Side chains at the interface of a minibinder and a DUF2283 protein

A proline at the start of a short helical stretch presents its nonpolar ring on the surface of the target, a bacterial DUF2283 domain-containing protein. The site around it takes in several strands and loops rich in acidic residues, and a 72-residue minibinder lies across them with two helices. All structures and binding effects described here are predicted by computation, and none has been measured in a laboratory.

Target sequence: MKPLKVTYDGEANAAYIYLTDPQVQPKSAYTYPCDPIAVDGMINLDFDRSGVLIGIEVLAADSKLPPFLLESAERIDRKGS

Starting binder sequence: DKKKYLELLKKAFKKRLNVFLELMKKNDGELSDTDRWHFRRLLRNFRVWFSKFGSYKIEIDEDYELYFVEIQ

Predicted starting complex, target first:
């Protein structure tokens, strides 16, 4: 069973959670921006044109995602953090 | 209360945006492709929520200070 792909940009403290097979790379057709006050941060939900949730963008990731997830995430910042 | 929520939005947006402004200061006003992608989406997120209170524009001066400007 494959784990989901999660990327973490340590410079921006931003993570992205892929909910589909990254080899398919479906295009986001619509983004739902969660209420920044309610979530105390920024969480965006990406949907394909069929309305299927394909990804989640999370800023302030170190306060919004559990540490074990960030520790296993693929690091994508340019200079190793 | 609309006015209170708007002030909370301004504070929240400034807090999130300052992360990217500091990165730009360190890199001669540049962001990596990934950082720029997240930055643009942050701007879009807050533009959606600010639009509930009117048309707003965000301006950044030469000292990287943020100004929220209502437009019509």
């Amino acid at each position: 069973m494959k784990p989901l792909k999660v990327t973490y940009d340590g410079e921006a403290n931003a993570a992205y959670i892929y909910l589909t097979d990254p080899q398919v790379q479906p295009k986001s057709a619509y983004t739902y921006p969660c209420d920044p006050i309610a979530v105390d941060g920024m969480i965006n939900l990406d949907f394909d044109r069929s309305g299927v949730l394909i990804g989640i963008e999370v800023l302030a990731a170190d306060s919004k995602l559990p540490p074990f997830l960030l520790e296993s995430a693929e690091r994508i910042d340019r200079k190793g953090s | 209360d609309k006015k209170k929520y708007l002030e909370l939005l301004k504070k929240a947006f400034k807090k999130r945006l300052n992360v990217f402004l500091e990165l730009m200061k360190k890199n001669d006003g540049e962001l990596s492709d990934t950082d720029r992608w997240h930055f643009r989406r942050l701007l879009r997120n807050f533009r959606v929520w600010f639009s509930k209170f009117g048309s707003y524009k965000i301006e950044i001066d030469e000292d990287y200070e943020l100004y929220f400007v209502e437009i019509q």

That proline is target Pro36. The binder's first helix runs from there toward target Glu11 and Ala12, and its second helix returns over the strands bearing target Glu57, Leu59 and Met42. Each variant makes one substitution in the incumbent, meaning the best design so far, and is compared with it.

What does p.Trp49Tyr do in the binder's second helix? It brings a large predicted loss. Trp49 hydrogen-bonds to the backbone of target Pro33 and Cys34 and rests against Cys34, Asp35 and Pro36. The tyrosine variant cannot be placed reliably on the target, so its contacts are unknown. One possibility is that this patch accommodates a ring with a polar hydroxyl tip poorly.

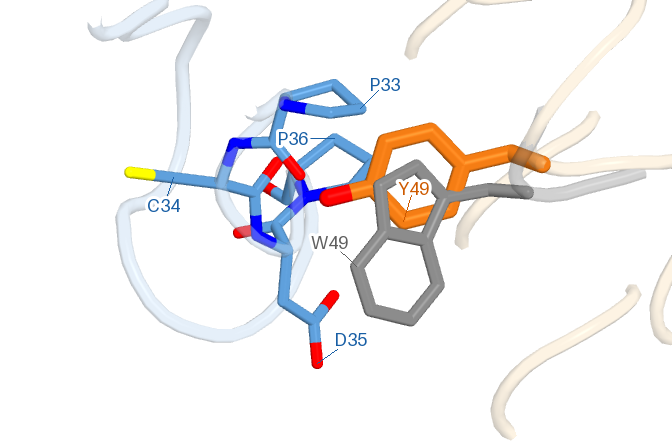
The p.Trp49Tyr variant is laid onto the incumbent's pose beside target Pro33 to Pro36, with the old side chain gray, the new one orange and target residues blue. The close-ups each come from a single predicted structure, whose polar contacts are dashed; the text goes by what most predictions agree on, which may be fewer bonds.

How does p.Asn45Tyr, a turn earlier, fare? Predicted binding is about the same, and asparagine stays. Asn45 touches target Pro33 and Met42 and hydrogen-bonds to Asn44. Tyrosine touches all of these plus Pro36, and bonds to the Cys34 backbone instead. Binder Leu9, Trp37 and His38 give up some packing, which may cancel any benefit of the longer reach.

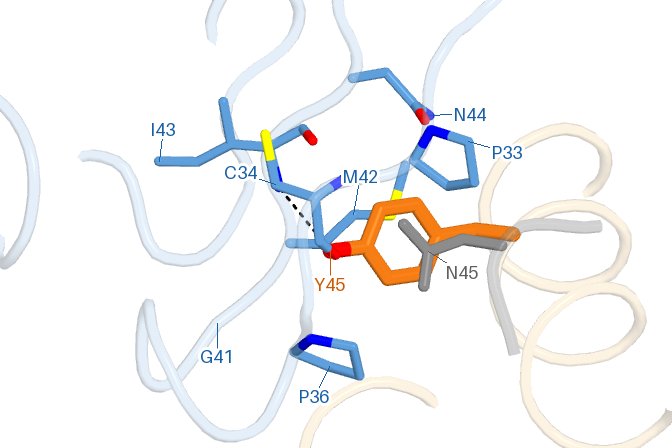
The p.Asn45Tyr substitution is shown among target residues including Pro33, Cys34, Pro36, Met42 and Asn44.

What follows from p.Leu9Phe in the first helix? Computed binding goes down sharply. Leucine and phenylalanine both lie against target Pro36 and Ile37, so the contacts do not explain the difference.

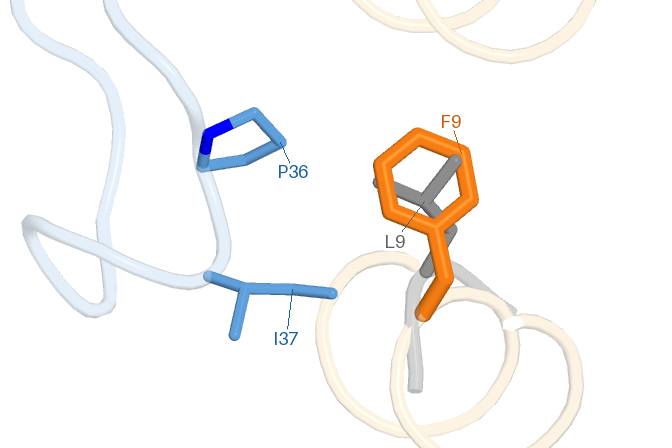
Target Pro36 and Ile37 are drawn beside p.Leu9Phe.

And p.Leu8Trp, next door? It is expected to reduce affinity greatly. Leu8 leans on target Ile37, whereas the tryptophan variant has no dependable bound arrangement. The broad indole may be too bulky for a spot where two aliphatic side chains meet.

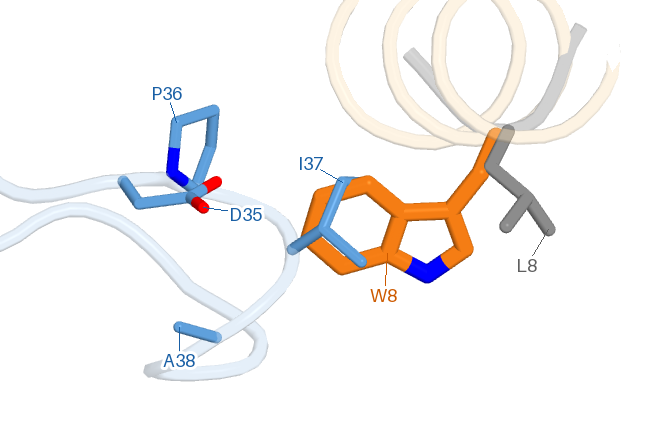
The p.Leu8Trp variant is overlaid on the incumbent's pose near target Asp35 to Ala38.

What is the effect of p.Asp35Tyr, early in the second helix? Predicted binding is weaker. The binder's Asp35 sits near target Asp9 and Glu11, which share its negative charge. Tyrosine removes that charge and touches target Ala12, but binder Val19 and Leu23 lose contact with that alanine, and binder Arg16 leaves target Gly41. The ring may cost more in disturbed packing than it saves in repulsion.

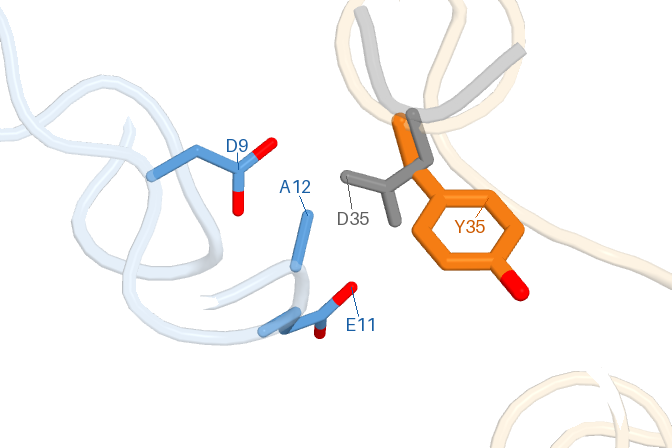
Target Asp9, Glu11 and Ala12 appear with p.Asp35Tyr.

How does the design respond to p.Val48Asp, toward the other end of that helix? Computed binding hardly moves, and valine is retained. Val48 rests on target Pro33, which aspartate only grazes, and binder Trp49 loses its hydrogen bond to that proline's backbone. Neither interaction appears essential.

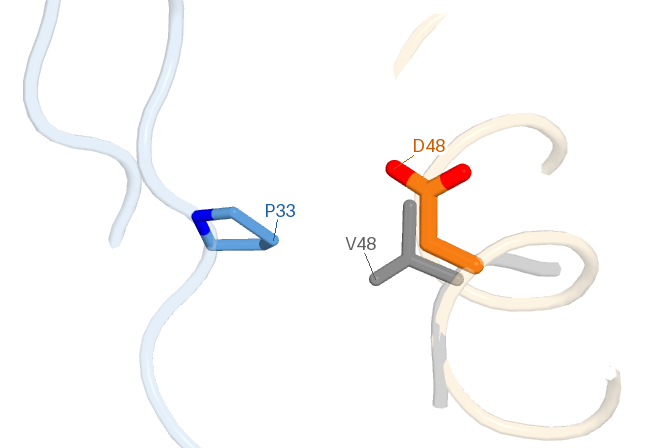
The p.Val48Asp substitution is drawn next to target Pro33.

What happens with p.Trp49Ser? The modelled interface deteriorates severely, and no trustworthy placement of the binder emerges. Serine can form hydrogen bonds, but it is probably much too small to replace tryptophan's broad cover over target Cys34, Asp35 and Pro36.

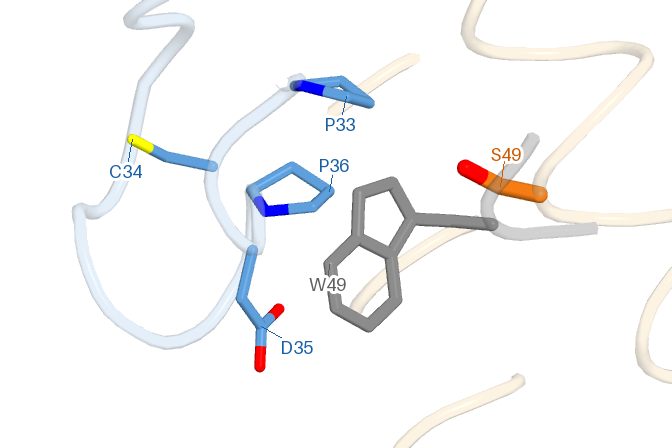
The p.Trp49Ser variant is superimposed on the incumbent's pose at target Pro33 to Pro36.

Where does p.Phe20Leu, in the first helix, leave the design? Predicted binding is far weaker. Phe20 spans target Ala12 and Leu59, while leucine merely brushes Ala12. Binder Leu42 also loses contact with target Leu59, suggesting that the ring supports a nonpolar cluster involving both binder helices.

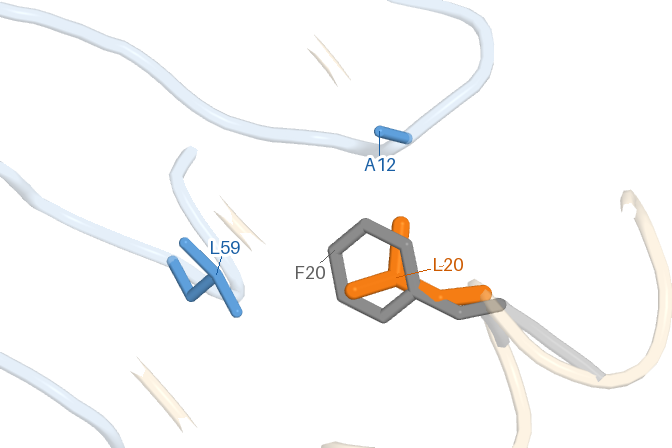
Target Ala12 and Leu59 are shown with p.Phe20Leu.

What comes of p.Trp49Asn? The result is a large predicted loss, with the binder's position too uncertain to read contacts from. An amide can donate a hydrogen bond, as tryptophan does, but presumably lacks the nonpolar face needed along target Cys34 to Pro36.

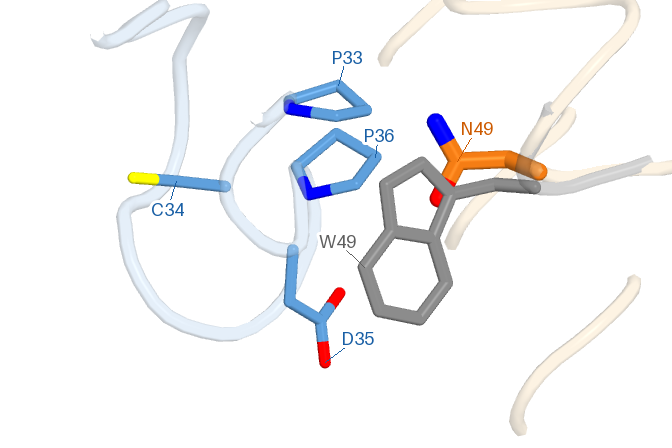
The p.Trp49Asn variant is laid onto the incumbent's pose alongside target Pro33 to Pro36.

How does p.Asp35Gln compare with the incumbent? Predicted binding is stronger, and this variant becomes the incumbent. Where the binder's aspartate faces the like charges of target Asp9 and Glu11, glutamine hydrogen-bonds to both. Tyrosine is also uncharged, so the benefit probably depends on giving those carboxylates a flexible donor without unsettling nearby packing.

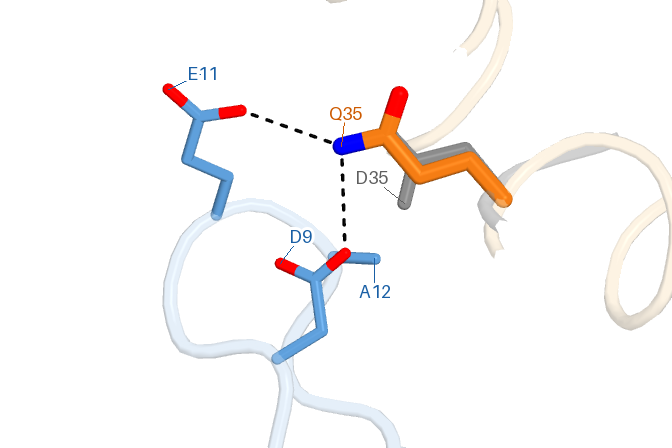
The p.Asp35Gln substitution is shown with target Asp9, Glu11 and Ala12.

With Gln35 in place, what does p.Arg16Gln do in the first helix? Predicted affinity is essentially unchanged, so arginine remains. In this incumbent Arg16 simply lies against target Gly41, without the bonds to target Asp40 seen in the starting model. Glutamine makes the same glycine contact, which may be why it serves about equally well.

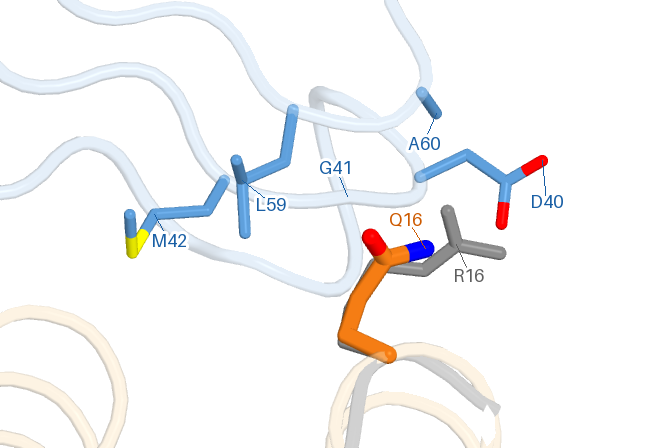
Target Asp40, Gly41, Met42, Leu59 and Ala60 surround p.Arg16Gln.

How does p.Trp49Phe turn out? Computed binding holds level, and tryptophan is kept. Phenylalanine covers the same stretch from target Pro33 to Pro36, though the backbone hydrogen bonds disappear, as do the contacts of binder Asn45 with target Met42 and binder Val48 with target Pro33. Aromatic packing therefore seems to matter more than those bonds. The comparison also points to tyrosine's hydroxyl as a liability, although tyrosine was tried before Gln35 was adopted.

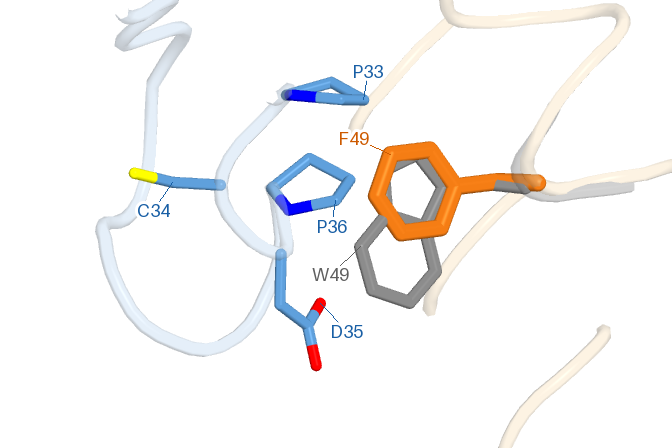
The p.Trp49Phe substitution is drawn against target Pro33, Cys34, Asp35 and Pro36.

What about p.Leu23Phe, late in the first helix? The modelled interface deteriorates greatly. Leu23 fits against target Glu11 and Ala12, but phenylalanine keeps only Glu11. A flat, rigid ring may follow this loop less well than a branched side chain does.

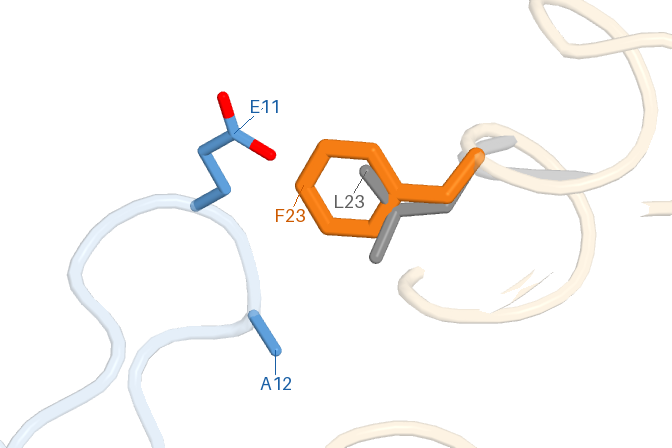
Target Glu11 and Ala12 appear beside p.Leu23Phe.

What does p.Arg41Glu do in the middle of the second helix? It is expected to reduce affinity. Arg41 forms salt bridges with target Asp46 and Glu57. Glutamate still touches Glu57, but loses the bridges and sets a negative charge beside it, most likely turning attraction into repulsion.

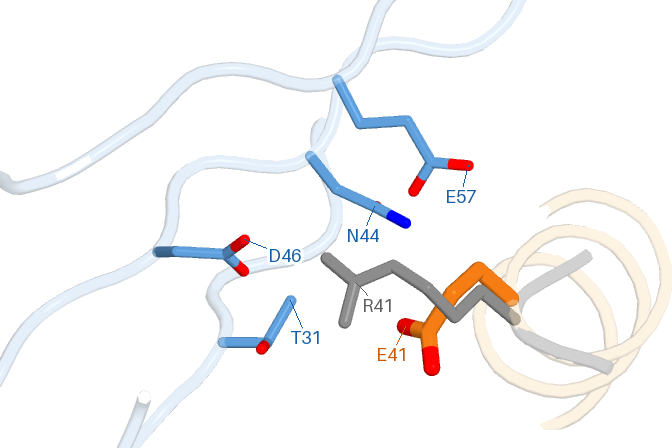
The p.Arg41Glu substitution is shown with target Thr31, Asn44, Asp46 and Glu57.

How does p.Gln35Arg fare? There is no clear predicted change, and Gln35 stays. Arginine replaces glutamine's hydrogen bonds to target Asp9 and Glu11 with salt bridges. A neutral donor seems sufficient here, perhaps because pairing charges carries a greater cost in stripping away water.

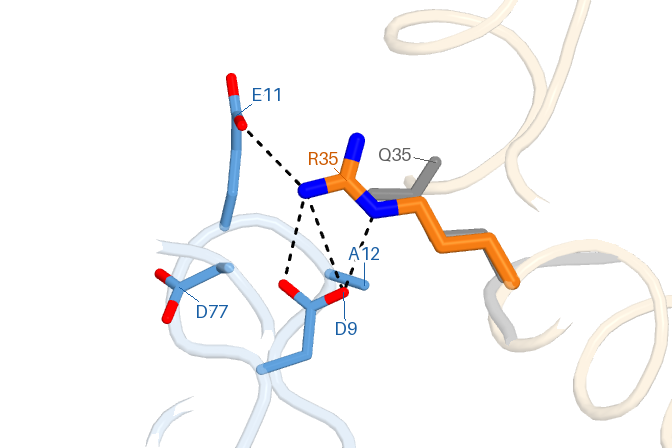
Target Asp9, Glu11, Ala12 and Asp77 are drawn around p.Gln35Arg.

What results from p.Ala12Ile in the binder's first helix? The modelled interface improves, giving a new incumbent with both Ile12 and Gln35. The binder's alanine scarcely reaches target Pro36 and Ile37, whereas isoleucine settles against them and Asp40. Binder Arg16 also regains its salt bridge and backbone hydrogen bond with target Asp40 and touches Ala60. Binder Val48 and Trp49 lose their hold on target Pro33, but filling the space beside Pro36 apparently outweighs that.

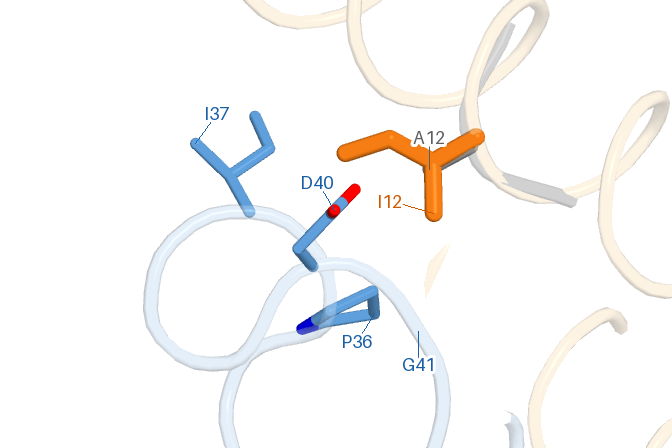
The p.Ala12Ile substitution is shown beside target Pro36, Ile37, Asp40 and Gly41.

What is the outcome of p.Leu42Ala in the second helix? Computed binding goes down. Leu42 touches target Met42 and Leu59, and alanine reaches only Met42. Elsewhere, binder Lys15 and Arg16 lose salt bridges to target Asp40, while binder Ile12, Val48 and Trp49 gain some packing. Thinner cover over target Leu59 is a plausible cause, as with p.Phe20Leu, though the lost bridges may contribute.

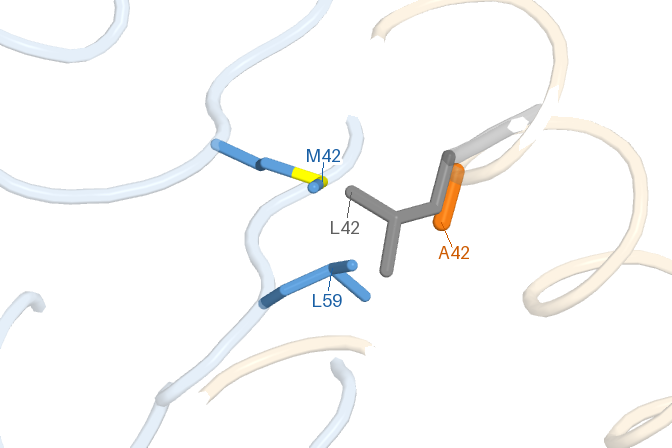
Target Met42 and Leu59 are drawn with p.Leu42Ala.

What does p.Arg16Gln do now that Ile12 is present? Predicted binding stays much the same, and the substitution is not adopted. Here Arg16 bonds to target Asp40 and lies against Gly41 and Ala60, while glutamine only skims Leu59 and Ala60. Arginine also sits near the positive target Lys64, so relief of that repulsion, with some added packing by binder Ile12 and Trp49, may offset the losses, which include binder Lys15's salt bridge to Asp40.

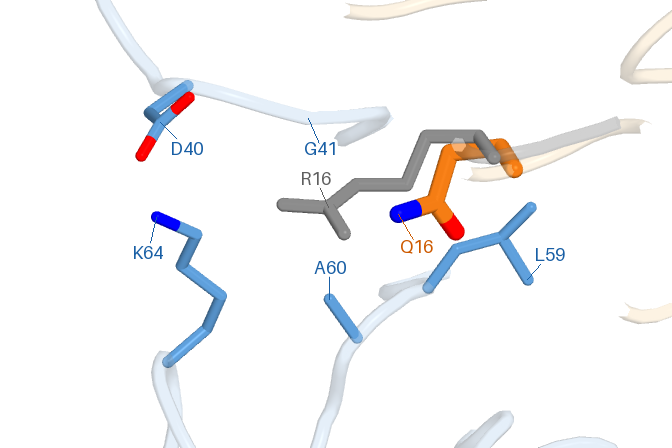
The p.Arg16Gln substitution appears among target Asp40, Gly41, Leu59, Ala60 and Lys64.

And how does p.Val48Leu compare? It yields neither a clear predicted gain nor a loss, so valine stays. Both side chains make only glancing contact with target Pro33, consistent with a position at the rim of the interface.

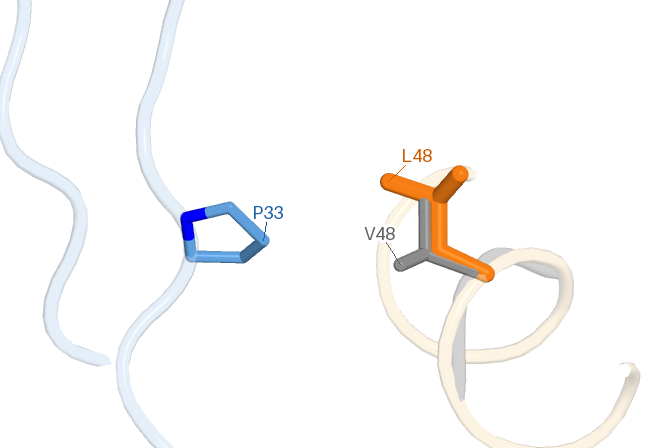
Target Pro33 is shown next to p.Val48Leu.

The best design overall is p.Ala12Ile + p.Asp35Gln, and its predicted binding is far stronger than that of the starting design, with a confidently modelled interface.

Final binder sequence: DKKKYLELLKKIFKKRLNVFLELMKKNDGELSDTQRWHFRRLLRNFRVWFSKFGSYKIEIDEDYELYFVEIQ

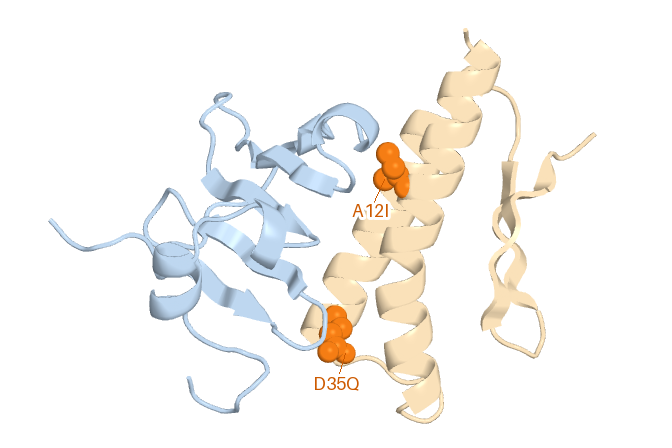
The whole final complex is shown with the target pale blue, the binder pale orange and the substituted side chains, Ile12 and Gln35, as orange spheres.

Against this target, the predictions favor closely fitted nonpolar side chains around target Pro36 and Ile37: leucines at binder positions 8 and 9, isoleucine at 12, and tryptophan or phenylalanine at 49. They also favor binder Phe20, Leu23 and Leu42 over the surface formed by target Ala12, Met42 and Leu59. The acidic patches are best met by donors or positive charge, with glutamine or arginine at binder position 35 facing target Asp9 and Glu11, and binder Arg41 facing target Asp46 and Glu57. Binder positions 16, 45 and 48 tolerate the alternatives tried, while other contacting residues, such as binder Tyr5, Trp37 and His38, remain untested.

On the same computed evidence, the binder features to avoid are bulky aromatics in place of the leucines at 8, 9 and 23, smaller side chains at 20 and 42, acids at 35 and 41, tyrosine at 35 or 49, and small polar residues at 49.